Student: The target is a TusA family sulfurtransferase from Nitrososphaerota: MSQEDSSIKPDKTIDMKGLLCPEPVFRTKQTIKEMNIDEILEVFADDPVAEEDIKSWINKSENELLSFNKDDKLLKFLIRKVK

The starting nanobody, numbered sequentially along its chain, is: EVQLVESGGGVVQPGGSLRLSCAASGFTINKYIMYWYRQAAGIERELIASIIKSGDTDYVDSVKGRFTISRDNSENTMYLQMNSLRAEDTGLYYCAREKYSDGGAVISIGDDYDYWGQGTLVTVSS

This is the structural model for those sequences.
Amino acid sequence: MSQEDSSIKPDKTIDMKGLLCPEPVFRTKQTIKEMNIDEILEVFADDPVAEEDIKSWINKSENELLSFNKDDKLLKFLIRKVK
Amino acid sequence: EVQLVESGGGVVQPGGSLRLSCAASGFTINKYIMYWYRQAAGIERELIASIIKSGDTDYVDSVKGRFTISRDNSENTMYLQMNSLRAEDTGLYYCAREKYSDGGAVISIGDDYDYWGQGTLVTVSS
């Protein structure tokens, strides 16, 4: 097993189930801005558009996606704020 | 007790301007992420803008370039300057505060994710 999501404890969790585009990516971005370098954010969402929106933002912002899980419509991200 | 009171709404013609206020009590406004939302009749609330603790602002594409958030920490009040208003900007405008600012457990954002005001109505019509 890799040393990724099953042993990772997030520093913050935001649960955005029930929220639609663009709110999930918007709030994820604002929350990461308030966090310290190396802290980990756990995100829950269930808008199908949020998967690509959040992944694209993580890549563009050069933050680190530690894990992504999708079970039915439920999306879960673990994101590390990079220096 | 956390309270938010929006004001400044009204009726304006297309192309006009309005400035909304969000007076906060029970907390210090620059210690939390603050948001503006709007809700048109028959649809879900729409997030439109934010200001973080440092004062950096961000906006959704539909209002970018037309709306500006500011805050006056001495009055514990956030503002939304709305310019070049369009009919589609009509709606009830709410301010909201994130529920936690420091290191605490993050909570479900759904209907209970932040503290809300009662809203102020903006009508853009000729």
């Amino acid at each position: 097993m890799s040393q990724e999501d099953s042993s990772i404890k997030p520093d913050k969790t935001i649960d955005m189930k029930g929220l639609l585009c663009p709110e999930p990516v918007f709030r994820t971005k604002q929350t990461i801005k308030e966090m310290n370098i190396d802290e980990i954010l756990e995100v829950f969402a269930d808008d199908p558009v949020a998967e690509e929106d959040i992944k694209s933002w993580i890549n563009k912002s050069e933050n680190e996606l530690l894990s992504f899980n999708k079970d039915d419509k439920l999306l879960k991200f673990l994101i590390r704020k990079v220096k | 007790e956390v309270q938010l009171v929006e004001s400044g709404g009204g009726v304006v013609q297309p192309g006009g301007s309005l400035r909304l206020s969000c007076a906060a009590s029970g907390f210090t406004i620059n210690k939390y992420i603050m948001y503006w939302y709007r809700q048109a009749a028959g649809i879900e609330r729409e997030l439109i803008a934010s200001i973080i603790k440092s004062g950096d602002t961000d906006y959704v594409d539909s209002v970018k370039g037309r709306f500006t958030i500011s805050r006056d920490n001495s009055e514990n009040t956030m503002y939304l300057q709305m310019n070049s208003l369009r009919a589609e900007d009509t709606g009830l405008y709410y301010c909201a505060r994130e529920k936690y600012s420091d290191g605490g457990a993050v909570i479900s954002i759904g209907d209970d994710y932040d503290y809300w005001g009662q809203g102020t109505l903006v009508t853009v019509s000729s």

Tutor: Every structure and binding outcome here is computationally predicted, and none is measured.

Student: What does Y35D/S50V do in the first trial?

Tutor: The nanobody is predicted to bind far more weakly. In the starting design, its Y35 in CDR1 rests against target R27, while S50 in CDR2 touches target F26 and Q30 and hydrogen-bonds to Q30. The mutant has no reliable placement on the target, so its contacts cannot be read. Losing an aromatic surface, a hydroxyl or both could be responsible. The starting design remains our reference, the best so far.

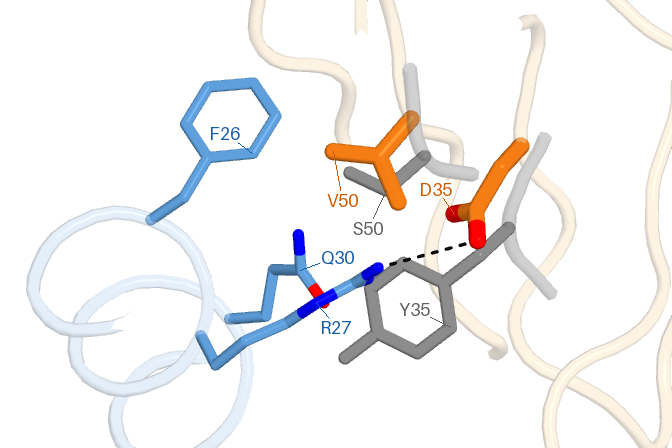
Y35D/S50V is shown near target F26, R27 and Q30, with old side chains gray, new ones orange and target residues blue. Throughout, dashed lines are the polar contacts of just the one model drawn; a bond that most other predictions lack is treated as absent in the text.

Student: How about A105D/G110S, both in CDR3?

Tutor: This pair is predicted to bind more tightly and becomes the reference. Position 105 has no lasting target contact before or after, and S110 gives up the glycine's faint touch on target D15. The gains lie elsewhere: binder D58 hydrogen-bonds to target Q30, and the backbones of binder S101 and G103 pair with those of target T13 and D11. The mutations may act through the loop's shape, though neither can be credited alone.

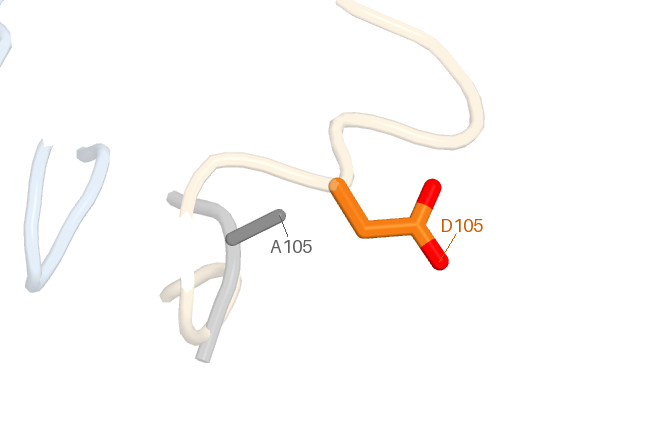
A105D is shown with the old binder laid onto the new pose and no target residue close enough to draw.

Student: What happens with I33R in CDR1?

Tutor: Predicted binding is weaker. Binder I33 lies against Q30 and E34 on the target's helix. Arginine keeps those contacts and adds a hydrogen bond to target T31 and a salt bridge with E34. However, the pose shifts, binder L47 leaves target R27, and binder E98 comes near the similarly charged E34. The new bonds may not repay the cost of fitting in a longer side chain.

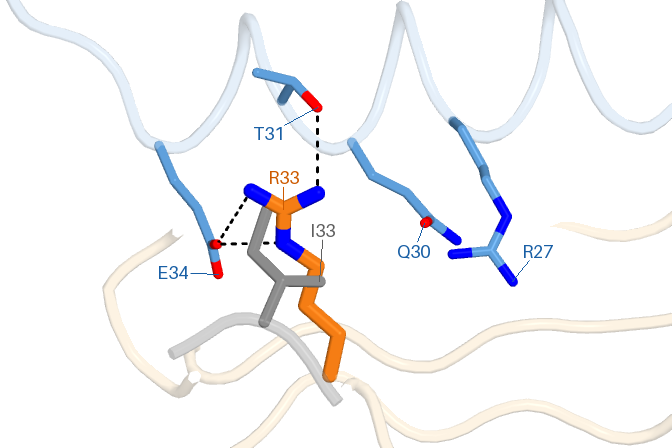
I33R is shown with target R27, Q30, T31 and E34.

Student: And I33S at the same position?

Tutor: It too is predicted to bind more weakly than the reference. Serine hydrogen-bonds to target E34 but lacks isoleucine's packing against Q30 and E34. The pose moves, and binder K53 stops resting on E34. I infer that nonpolar contact with the carbon stems of these polar target residues is worth more here than an extra hydrogen bond.

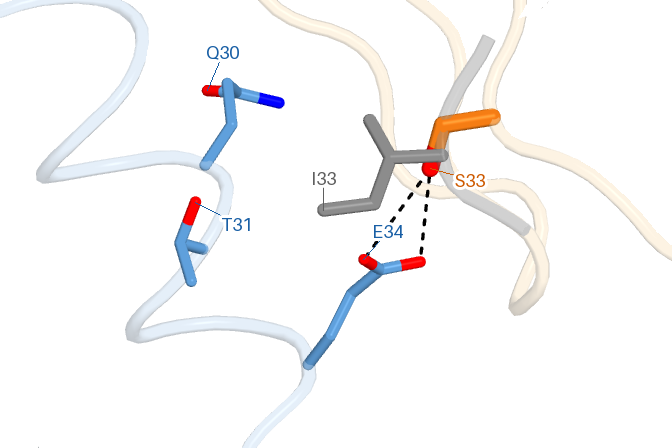
I33S is shown with target Q30, T31 and E34.

Student: What comes of Y59L in CDR2?

Tutor: The prediction is weaker binding. Tyrosine and leucine both only graze target F26, so the contacts do not explain the difference.

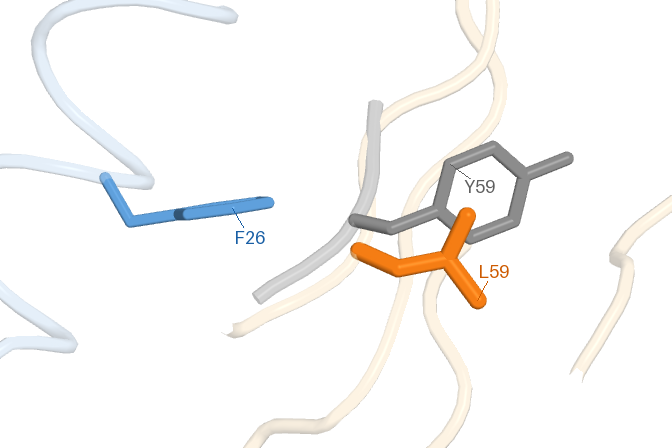
Y59L is shown beside target F26.

Student: How does I33S/D102P fare?

Tutor: The combination is predicted to bind more weakly. S33 again trades packing for a hydrogen bond to target E34, and proline in CDR3 loses D102's marginal contact with target D11. Binder Y35 gains a hydrogen bond to target R27, but binder D58 loses its bond to Q30. Since I33S is unfavorable alone, this trial says little about the proline.

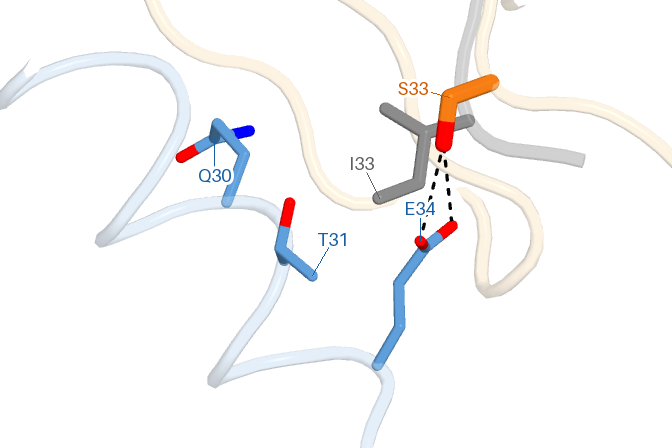
The I33S mutation of this pair is shown with target Q30, T31 and E34.

Student: What about K53R/I109Y, in CDR2 and CDR3?

Tutor: Weaker binding is predicted. R53 keeps the lysine's packing and backbone hydrogen bond with target E34 and adds a salt bridge, though it still sits near the target's positive K12. In the reference, binder I109 lies against target F44, whereas Y109 merely brushes D15. The CDR3 backbone bonds to target T13 and D11 disappear, which may outweigh the salt bridge.

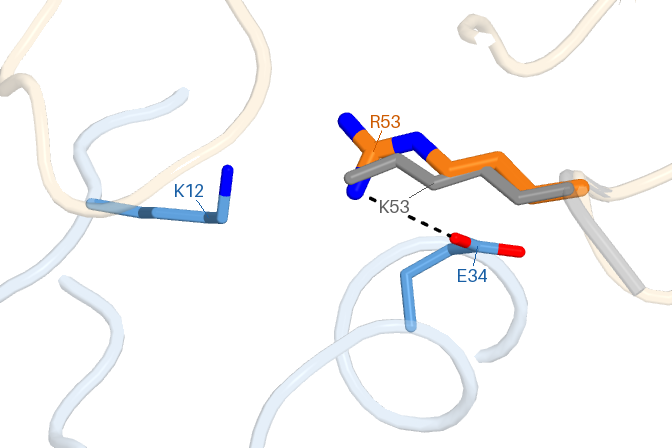
K53R is shown with target K12 and E34.

Student: What does I33H give?

Tutor: It is predicted to bind far more weakly. Histidine stays against target E34 but loses Q30. The pose shifts, and binder D105 and I107 replace S101 in pairing with the backbone of target T13. Arginine, serine and histidine all fall short, which suggests that this spot suits isoleucine's branched, nonpolar shape.

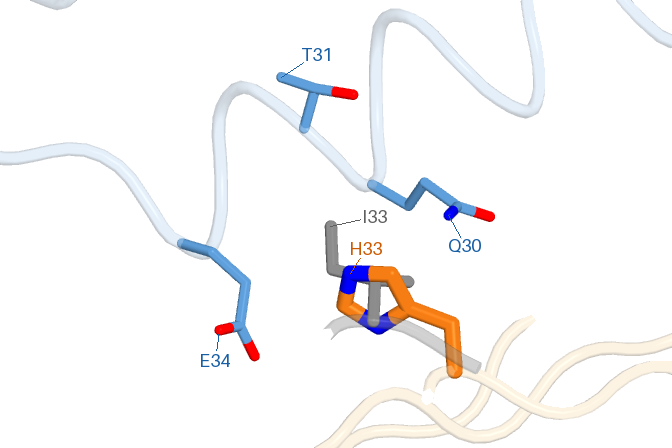
I33H is shown with target Q30, T31 and E34.

Student: How does S54N/E98D turn out?

Tutor: This design is predicted to bind more tightly, so both mutations join A105D/G110S in the reference. In CDR3, E98 only skims target K12, but the shorter D98 forms a salt bridge with target R27. In CDR2, N54 loses the serine's slight contact with target E34.

The pose also shifts. Binder K53 gains a salt bridge with E34, and binder Y100 settles against target I14 and makes a backbone hydrogen bond to K12, while the backbone bonds from S101 and G103 go. Placing another carboxylate at R27 is a plausible cause, but no trial separates the two mutations.

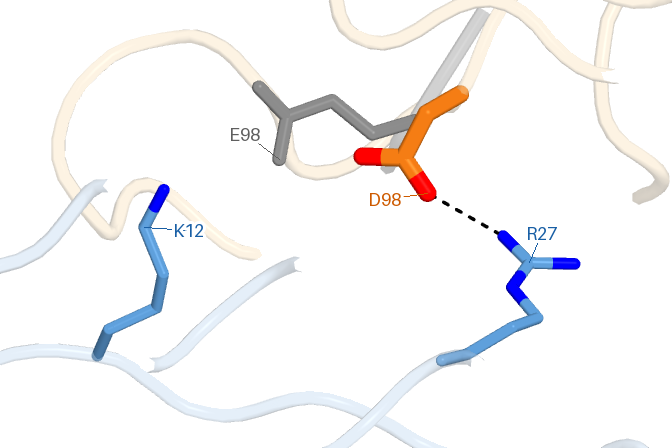
E98D is shown with target K12 and R27.

Student: What is the effect of Y100D/S101D in CDR3?

Tutor: Binding is predicted to weaken. Y100 spreads across target I14, D15 and M16, with hydrogen bonds to K12 and the D15 backbone. D100 only rests against K12. Position 101 stays peripheral, grazing target K12 and E34 as serine and just K12 as aspartate. Neither new acid forms a salt bridge with that lysine, and losing the broad aromatic ring probably matters.

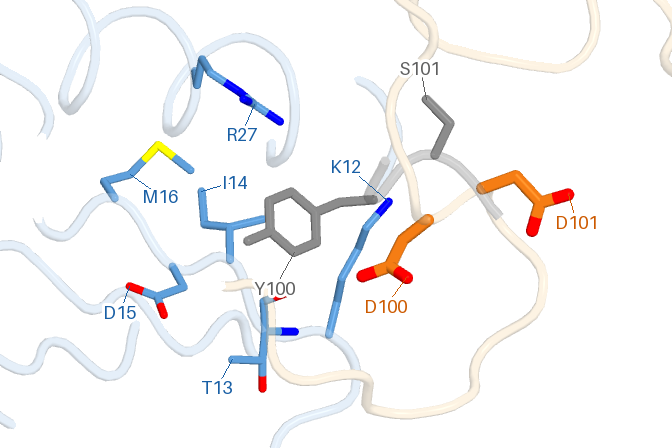
Y100D/S101D is shown with target K12, T13, I14, D15, M16 and R27.

Student: And V106T, further along that loop?

Tutor: Tighter binding is predicted, and V106T is carried into the reference. Valine touches target T13, whereas threonine has no persistent contact, and binder Y100 also stops packing against target D15. These contacts do not account for the gain. A hydroxyl might suit a position facing water, but that is a guess.

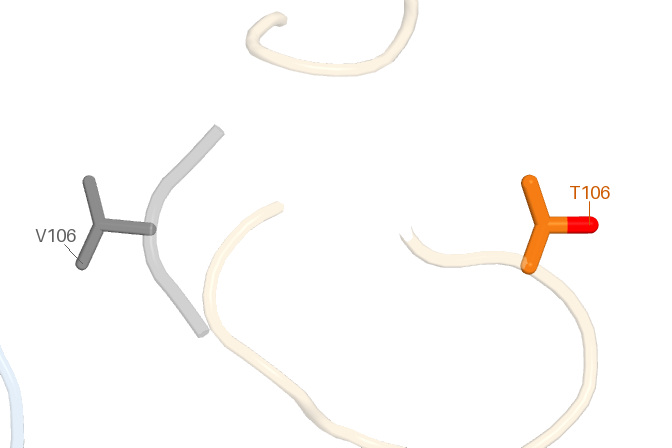
V106T is shown with the old binder laid onto the new pose and no target residue near enough to draw.

Student: Where does G104E/I109Y leave things?

Tutor: The mutant is predicted to bind much more weakly. Neither CDR3 position holds a steady contact in the current reference. E104 now makes a backbone hydrogen bond to target K12, and Y109 lies against target I14, L19 and R27 while pairing with the D15 backbone. Yet binder Y100 loses its hydrogen bonds to K12 and D15, and binder L47 leaves R27. The new contacts seem to displace a more favorable arrangement.

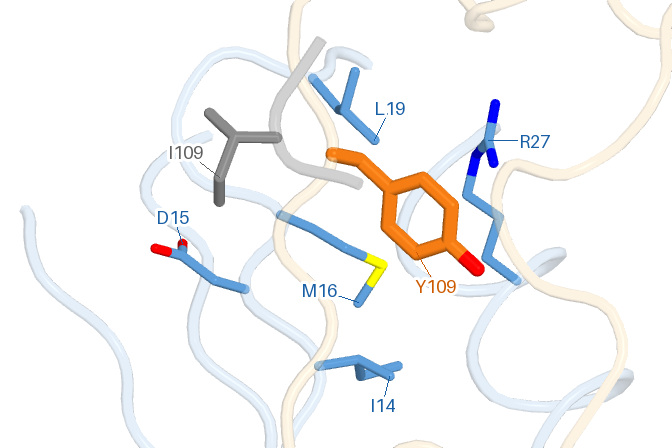
I109Y is shown with target I14, D15, M16, L19 and R27, with the old binder laid onto the new pose.

Student: What about I109Y/D114N, also in CDR3?

Tutor: Predicted binding falls sharply. Y109 again moves onto the target around I14, L19 and R27, and binder Y100 loses its hold on I14 and K12. Meanwhile, D114's salt bridge with target R27 dwindles to a glancing contact from neutral asparagine. The lost charge, the rearranged loop or both could be to blame.

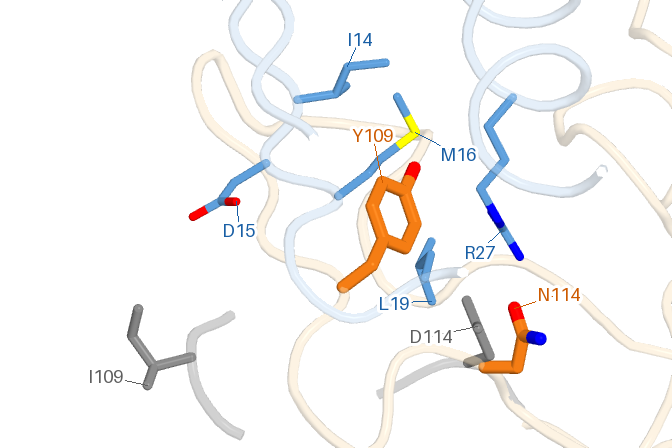
I109Y/D114N is shown with target I14, D15, M16, L19 and R27, with the old binder laid onto the new pose.

Student: How does K53R/D114N compare with the reference?

Tutor: It is predicted to bind far more weakly. R53 makes the same kinds of contact with target E34 as lysine does, while N114 offers target R27 a hydrogen bond in place of a salt bridge. Binder I33 and L47 also lose their packing on target Q30 and R27, respectively. Both D114N trials suggest that the negative charge matters, though neither isolates it.

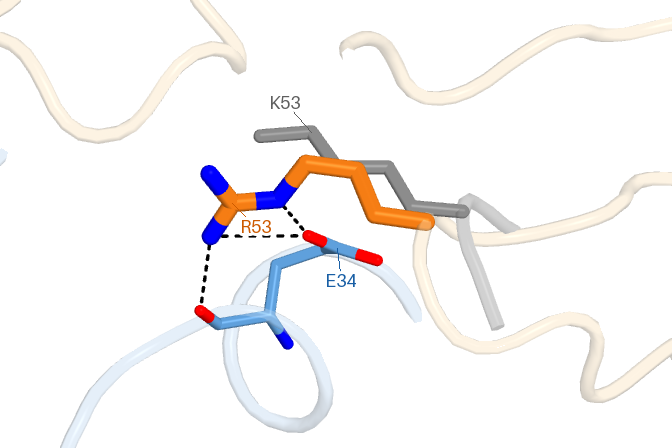
K53R is shown beside target E34.

Student: What happens with D102P/G104E?

Tutor: Much weaker binding is expected. Position 102 has no stable contact either way, while E104 gains a backbone hydrogen bond to target K12 that glycine lacks. Binder D105 and I107 pair with target T13, but Y100 loses its hydrogen bonds to K12 and D15 and its contact with M16. Adding proline and removing glycine both restrict a backbone, perhaps disfavoring the loop shape that seats Y100.

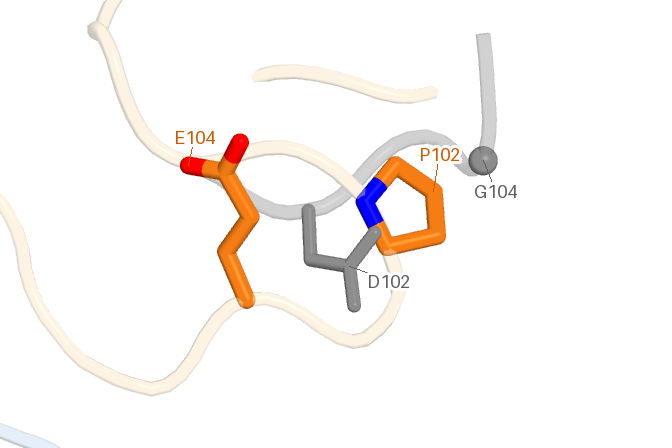
D102P/G104E is shown with the old binder laid onto the new pose and no target residue within drawing range.

Student: And K53R/D102P?

Tutor: This pair is also predicted to bind far more weakly. R53 preserves the contacts with target E34, and P102 just brushes K12 and E34, where aspartate has no steady contact. Binder Y100 loses its backbone hydrogen bond to target K12. Such modest changes do not readily explain so large a drop.

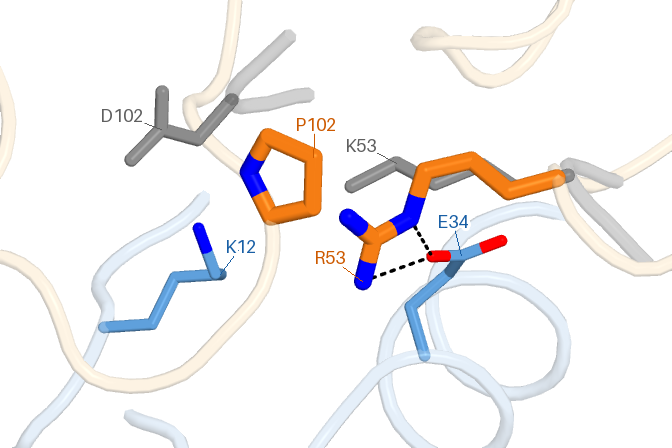
K53R/D102P is shown with target K12 and E34.

Student: Which design comes out best overall?

Tutor: The one carrying S54N/E98D/A105D/V106T/G110S. It has a confidently modelled interface and is predicted to bind far more tightly than the start: EVQLVESGGGVVQPGGSLRLSCAASGFTINKYIMYWYRQAAGIERELIASIIKNGDTDYVDSVKGRFTISRDNSENTMYLQMNSLRAEDTGLYYCARDKYSDGGDTISISDDYDYWGQGTLVTVSS

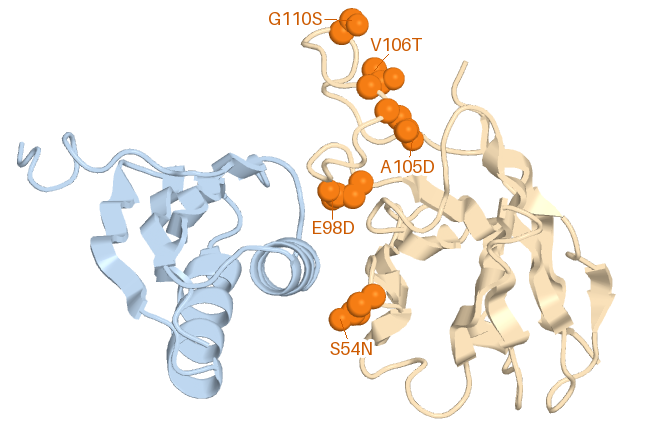
The whole final complex is shown with the target pale blue, the binder pale orange and side chains that differ from the start as orange spheres.

Student: What does this target want from a binder?

Tutor: The predictions favor close packing along its helix, supported by complementary charges. Target R27 is central, with the binder's aromatic Y35 and nonpolar L47 against it, Y37 hydrogen-bonding to it and to E23, and acidic D98 and D114 forming salt bridges. Nonpolar I33 and I52 cover target Q30 and E34, and small, polar S50 bonds to Q30. Binder K53 pairs with target E34, D58 pairs with K29, and V60 helps cover F26. Several of these positions are never mutated, so their roles rest on modelled contacts alone.

Around the target's strand, the predictions favor an aromatic Y100 lying on I14 and M16, with polar residues accommodated off the interface at binder positions 54, 105, 106 and 110. They disfavor polar replacements for I33, leucine at 59, and the pairs that remove Y35, Y100 or the charge of D114. Designs containing K53R, D102P, G104E or I109Y also fare worse, although these appear only in pairs. Extra contacts are a poor guide here, since they often come at the expense of those already holding the helix and strand.